# Designing a minibinder for a YceI-like protein

The target is a lipid/polyisoprenoid-binding YceI-like domain-containing protein from Chloroflexota.

Target sequence: MNQRNTGDLADVTFLIGEGSEATFTVREQLSRLPLPNDAVVRTSAISGEIYLDGRTSVIQIDLHQLSSDQRLRDRYVRERMFPNDPIASFAVAEFGQLPEGFTVGETVTGMVTGILTLREVTMPLSFEVEARDDGDVLFVLGRTSFTWADFGIRPPNIAGRIQVRDEVRVEILLAARPFTQAPR

Starting binder: GVDVDLMVDLFKEEVEDIFDDEVKDYIANIIFDHYAGDLDKEEREKIKKEYMERVDEVVKELGLA

Here is the predicted structure of the unmutated complex.
């Protein structure tokens, strides 16, 4: 059993990297269909640091790297929605109901609240979180939602035929690996 | 069950006044996903091939290249 030394988390940085993925799901309605369909965009272009010692964790997502099964949608996201603001940034403010430490291999659950910045608009947002340290990698799975209106964004409408609904569902998987900075 | 004729007819109605080929392709895929998205992978790929061939024929017939 690989066991991370959890007795001293001071100066440990969990660096977000390979294995991480952000997924955003919206409902889109073609005018002549009776029900909307899911439109899903994803990216692995997630960066940031997770701290368990009281420092502020910041997670960033490159929205220009979002992709889906539709080239037009990908271009719309990049060129129409976020032409000048390619980075979504989440700064953690508090851990609600999460235990302060992990046993290797055990899943913990709780809430993480922070500030999401999107197109220079900031909004408090809480994620339902599951986290597990497998000895080598800290995995964090977070789920939440927001509305376009929360960020002053009009729900997209493509060609007058495809209307995007209000809610944006978010799923973030973080894979973060520890390292310790030398004392200063 | 999946009705390819229904999907093609709906596509034709939706794109009669659309000039942008990327928008037409987007609409074709939304229709397909709505009616055939739940099929298993092998059947879905077979039906999508038939459907998209007919979609291409409709685009040529409408002169919307």
């Amino acid at each position: 059993m690989n066991q991370r030394n959890t007795g001293d988390l001071a100066d440990v940085t969990f660096l977000i990297g390979e294995g991480s993925e952000a997924t955003f799901t919206v409902r889109e309605q073609l005018s002549r269909l009776p029900l909307p369909n899911d439109a899903v965009v994803r990216t692995s272009a997630i960066s940031g640091e997770i701290y368990l010692d009281g420092r502020t964790s910041v997670i960033q997502i490159d929205l220009h790297q979002l992709s889906s099964d539709q080239r037009l949608r990908d271009r719309y996201v990049r060129e129409r929605m976020f032409p000048n603001d390619p980075i979504a940034s989440f700064a953690v403010a508090e851990f609600g109901q999460l235990p302060e430490g992990f046993t290797v291999g055990e899943t913990v659950t709780g809430m993480v609240t922070g500030i999401l910045t999107l197109r220079e608009v900031t909004m408090p947002l809480s994620f339902e979180v599951e986290a597990r340290d497998d000895g080598d990698v800290l995995f964090v799975l977070g789920r939440t939602s927001f509305t376009w209106a929360d960020f002053g964004i009009r729900p997209p409408n493509i060609a007058g035929r495809i209307q995007v609904r209000d809610e944006v569902r978010v799923e973030i998987l973080l894979a973060a690996r520890p390292f310790t900075q030398a004392p200063r | 069950g999946v009705d390819v004729d229904l999907m093609v007819d709906l596509f034709k109605e939706e794109v009669e006044d659309i000039f942008d080929d990327e928008v037409k392709d987007y609409i074709a895929n939304i229709i397909f996903d709505h009616y055939a998205g739940d099929l298993d992978k092998e059947e879905r790929e077979k039906i999508k091939k038939e459907y998209m061939e007919r979609v291409d024929e409709v685009v040529k017939e409408l002169g919307l290249a």

All structures and binding changes here are computed, not measured.

## 1. E14D and I27W

Binder E14, in helix 1, forms salt bridges with target R32 and R161. Both it and binder I27, in helix 2, touch target L30. Should this be considered a gain-of-binding variant?

Result: No, predicted binding falls sharply, with no reliable pose. Aspartate may be too short, or tryptophan too bulky. The starting design remains the parent, the best design so far.

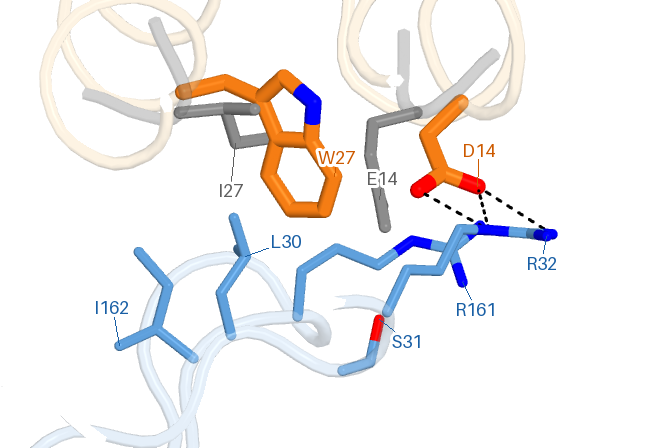
E14D and I27W near target L30, R32 and R161, with old side chains gray, new ones orange and target residues blue. Each close-up shows one of several predicted models, with close polar atoms joined by dashes; the discussion ignores those that don't recur across predictions.

## 2. D17G and Y51F

Binder loop residue D17 pairs with target R161, while binder Y51, in helix 3, makes no lasting target contact. Is predicted binding diminished?

Result: No, it is enhanced, and this variant becomes the parent. Neither new residue holds the target, but target R161 gains a hydrogen bond to binder E16's backbone and contact with binder I27. Glycine may let the loop settle differently, though Y51F could contribute.

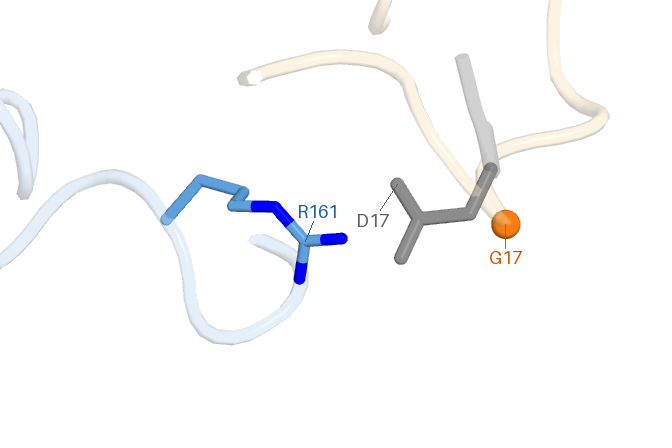
D17G beside target R161.

## 3. E16K and Y26N

Binder E16 meets target R161 through its backbone. Binder Y26, in helix 2, hydrogen-bonds to target E28 and R73 and lies against target Q70, L72, I158 and I162. Which label fits the prediction: beneficial, detrimental or neutral?

Result: Strongly detrimental, with no dependable placement. Asparagine probably cannot fill the ring's space, and lysine brings positive charge near an arginine.

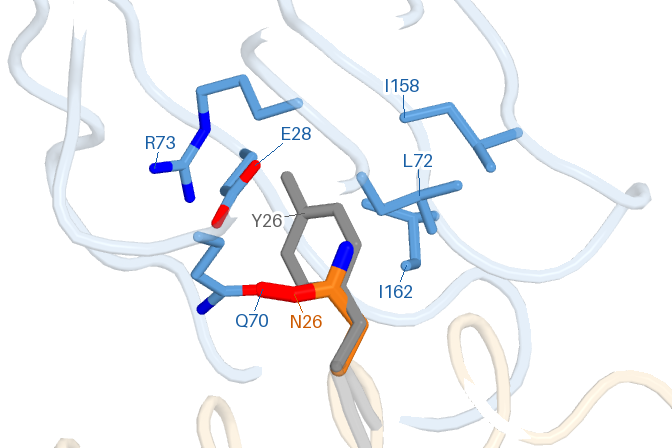
Y26N among target E28, Q70, L72, R73, I158 and I162.

## 4. E13V and I27T

Binder E13, in helix 1, forms a salt bridge with target R32, and binder I27 touches target L30 and R161. What is the predicted binding verdict?

Result: Unfavorable, with much weaker binding and an uncertain pose. Losing the charge pair, shrinking a hydrophobic contact, or both could be responsible.

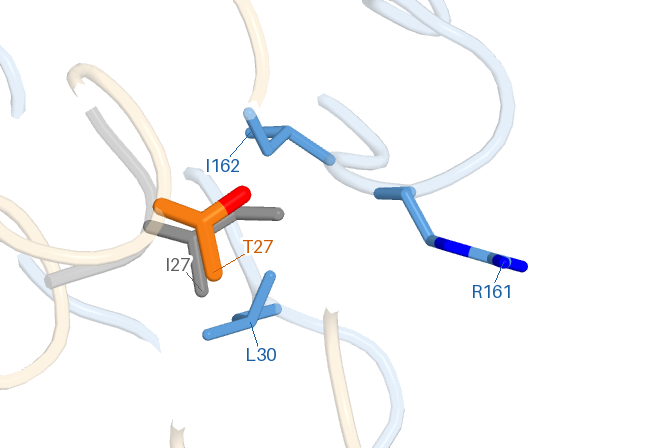
I27T near target L30, R161 and I162.

## 5. E22I, Y26W and I27L

In the binder's helix 2, E22 pairs with target R75, Y26 bonds to target E28 and R73, and I27 meets target L30 and R161. Would these substitutions be expected to help or hurt?

Result: Hurt, badly, leaving no trustworthy pose. Tryptophan lacks tyrosine's hydroxyl, isoleucine cannot form a salt bridge, and leucine alters the shape; any of these may matter.

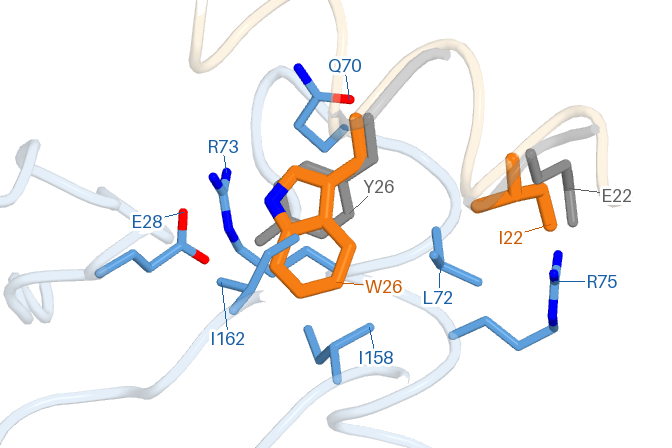
Y26W and E22I, laid onto the earlier design's pose, near target E28, R73 and R75.

## 6. Y26S and N29S

Binder Y26 spans polar and hydrophobic target residues, and binder N29, a turn further along, hydrogen-bonds to target Q70. Does modelled binding improve or worsen?

Result: It worsens. Binder S26 bonds to target Q70 but loses the ring's other contacts, while binder S29 only grazes that glutamine. The serines seem too small to cover this surface.

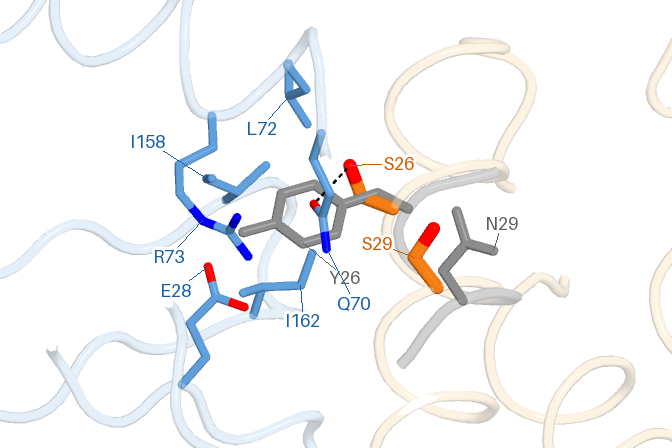
Y26S and N29S near target E28, Q70, L72 and R73.

## 7. E22Q, I30S and Y35F

Along the binder's helix 2, E22 pairs with target R75, I30 rests against target L30 and I162, and Y35 touches target L33. Is this a predicted gain-of-binding variant?

Result: No, it loses binding. Binder Q22 hydrogen-bonds to target R75, and binder F35 still touches target L33. Binder S30 bonds to target N37 through its backbone but gives up the hydrophobic contacts, a plausible cost alongside the lost salt bridge.

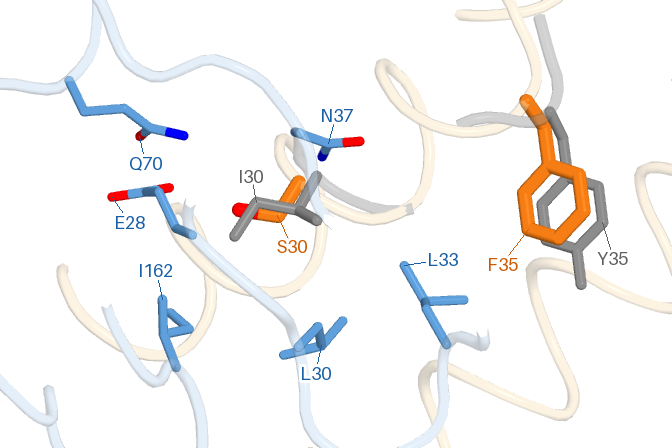
I30S and Y35F near target L30, L33, N37 and I162.

## 8. E13F and E22I

Binder E13 and E22 form salt bridges with target R32 and R75, respectively. Is binding expected to diminish?

Result: Yes, greatly. Binder F13 lies against target R32 and L33, and binder I22 against target L72. These nonpolar contacts apparently cannot replace the charge pairs, even though binder E16 now pairs with target R32.

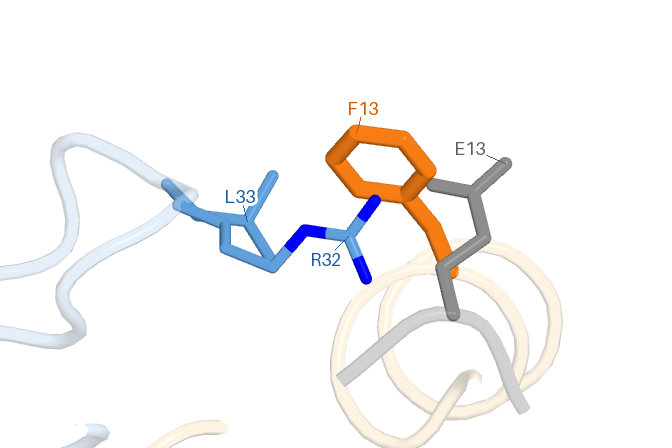
E13F beside target R32 and L33.

## 9. E16Y, I18E and I30Q

Binder loop residues E16 and I18 contact target R161, while binder I30 meets target L30 and I162. Is the predicted effect beneficial, detrimental or neutral?

Result: Severely detrimental, and the binder finds no convincing position. Turning both isoleucines polar may strip away useful packing, though E16Y could share the blame.

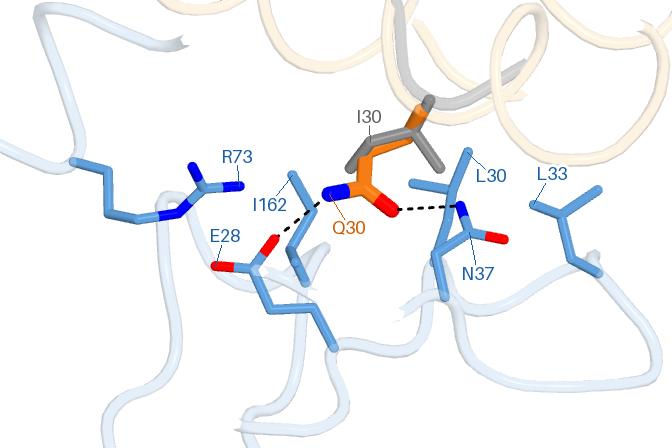
I30Q near target L30, N37 and I162.

## 10. I30Y and D33N

Binder I30 touches target L30 and I162. Binder D33, also in helix 2, sits near target D69, another negative charge. What binding verdict does the prediction give?

Result: Favorable, with stronger binding, so this becomes the parent. Binder Y30 keeps those contacts, reaches target Q29, and hydrogen-bonds to the backbone of target E28, L30 and N37. Binder N33 hydrogen-bonds to target D69. Fuller packing and relief of repulsion may both contribute.

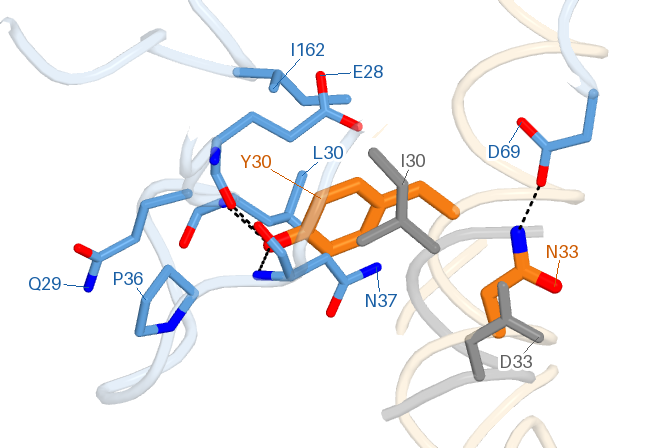
I30Y and D33N near target E28, L30, N37 and D69.

## 11. E13D, E14M and G63K

In this parent, binder E13 merely touches target R32, while binder E14 forms a salt bridge with it and contacts target L30. Binder G63, in helix 3, has no stable target contact. Should these substitutions help or hurt modelled binding?

Result: Help, and they are carried forward. Binder D13 takes over the salt bridge, while binder M14 lies against target L30 and R32 and keeps a backbone bond to target R161. Charge pairing and packing may be better divided this way. Binder K63 makes no persistent contact.

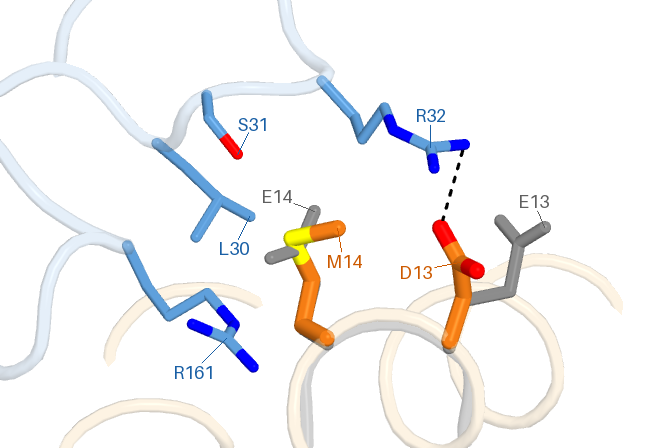
E14M and E13D near target L30, R32 and R161.

## 12. D13R, E16D and E22Q

Binder D13 and E22 pair with target R32 and R75, and binder E16's backbone bonds to target R161. Is binding predicted to improve or worsen?

Result: It worsens greatly. Binder R13 loses hold of the target, binder Q22 keeps only a hydrogen bond, and binder D16 retains the backbone bond. Losing both salt bridges while placing arginine near arginine is the likely cause.

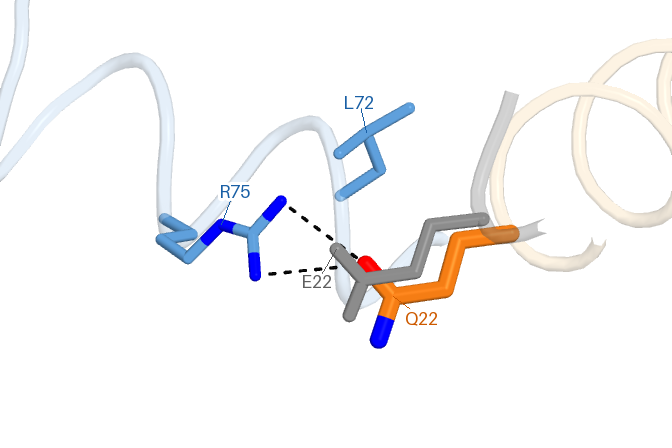
E22Q near target L72 and R75.

## 13. E16K and Y26I

Binder E16 borders target R161. Binder Y26 bonds to target E28 and R73 and touches target L72, I158 and I162. Does this variant gain binding in the prediction?

Result: No, it loses heavily, and no credible pose emerges. Isoleucine offers neither tyrosine's reach nor its hydroxyl, but E16K also accompanied Y26N, so the effects cannot be separated.

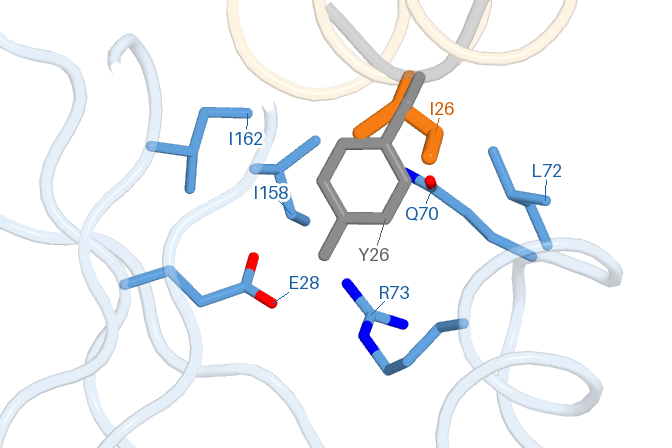
Y26I among target E28, L72, R73, I158 and I162.

## 14. Y30E and H34L

Binder Y30 bonds to the target backbone around E28, L30 and N37. Binder H34, in helix 2, touches target L33 and L35 and hydrogen-bonds to target N37. Is computed binding diminished?

Result: Yes, drastically. Binder E30 gains a salt bridge with target R73 but sits near acidic target E28 and D69, and binder L34 keeps the packing without the hydrogen bond. Repulsion and the missing ring probably outweigh the new charge pair.

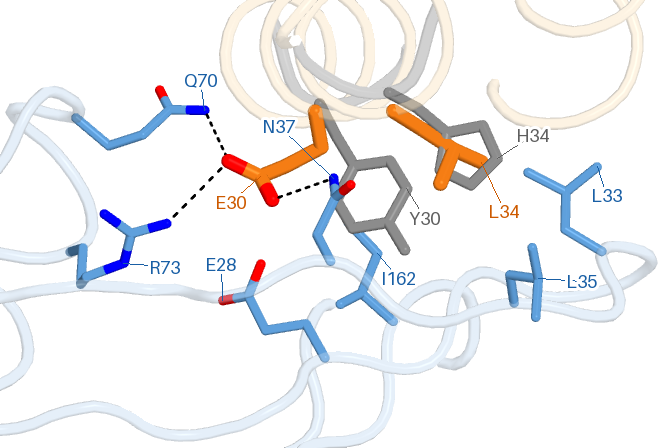
Y30E and H34L near target E28, L33, N37 and R73.

## 15. E16A, V23I and Y35R

Binder E16 bonds to target R161 through its backbone. In helix 2, binder V23 brushes target L72, I158 and A159, and binder Y35 grazes target L33. Is the expected effect beneficial, detrimental or neutral?

Result: Detrimental. Binder A16 keeps the backbone bond, binder I23 meets target A159, and binder R35 has no lasting contact. These small contact changes do not explain the loss.

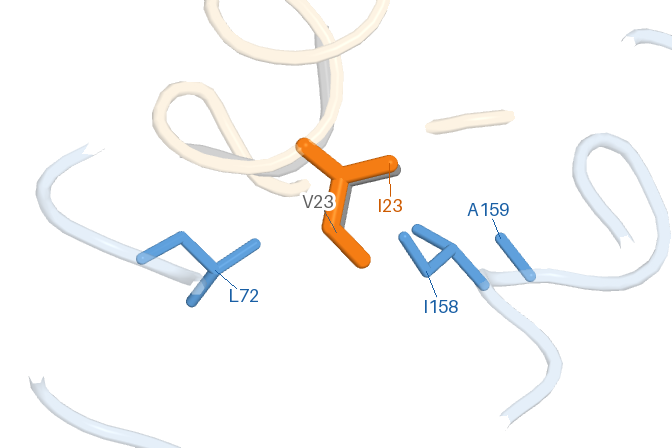
V23I near target L72, I158 and A159.

## What does this target want from a binder?

Variant 11 is best overall, with far better predicted binding than the start and a confidently modelled interface. It carries E13D, E14M, D17G, I30Y, D33N, Y51F and G63K.

Final binder: GVDVDLMVDLFKDMVEGIFDDEVKDYIANYIFNHYAGDLDKEEREKIKKEFMERVDEVVKELKLA

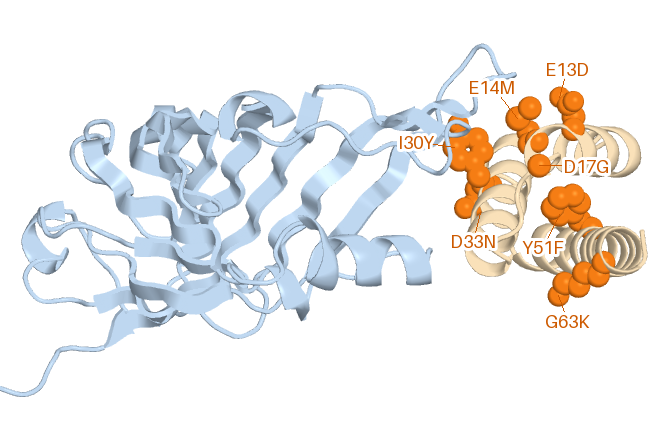
The final complex, with the target pale blue, the binder pale orange and changed side chains as orange spheres.

The predictions favor tyrosines at binder positions 26 and 30, combining ring packing around target I162 with hydrogen bonds. They favor acids at binder 13 and 22, facing target R32 and R75, and a neutral amide at binder 33, facing target D69. Binder L10, M14 and I31 cover target L30, while binder H34 bonds to target N37. Target R161 is held by binder I18, I27 and backbone hydrogen bonds, with glycine favored at binder 17.

The predictions argue against small or acidic residues at binder 30, positive charge near the target's arginines, and replacing binder E16, E22, Y26 or I27. Because substitutions always came in groups, each of these preferences remains an inference.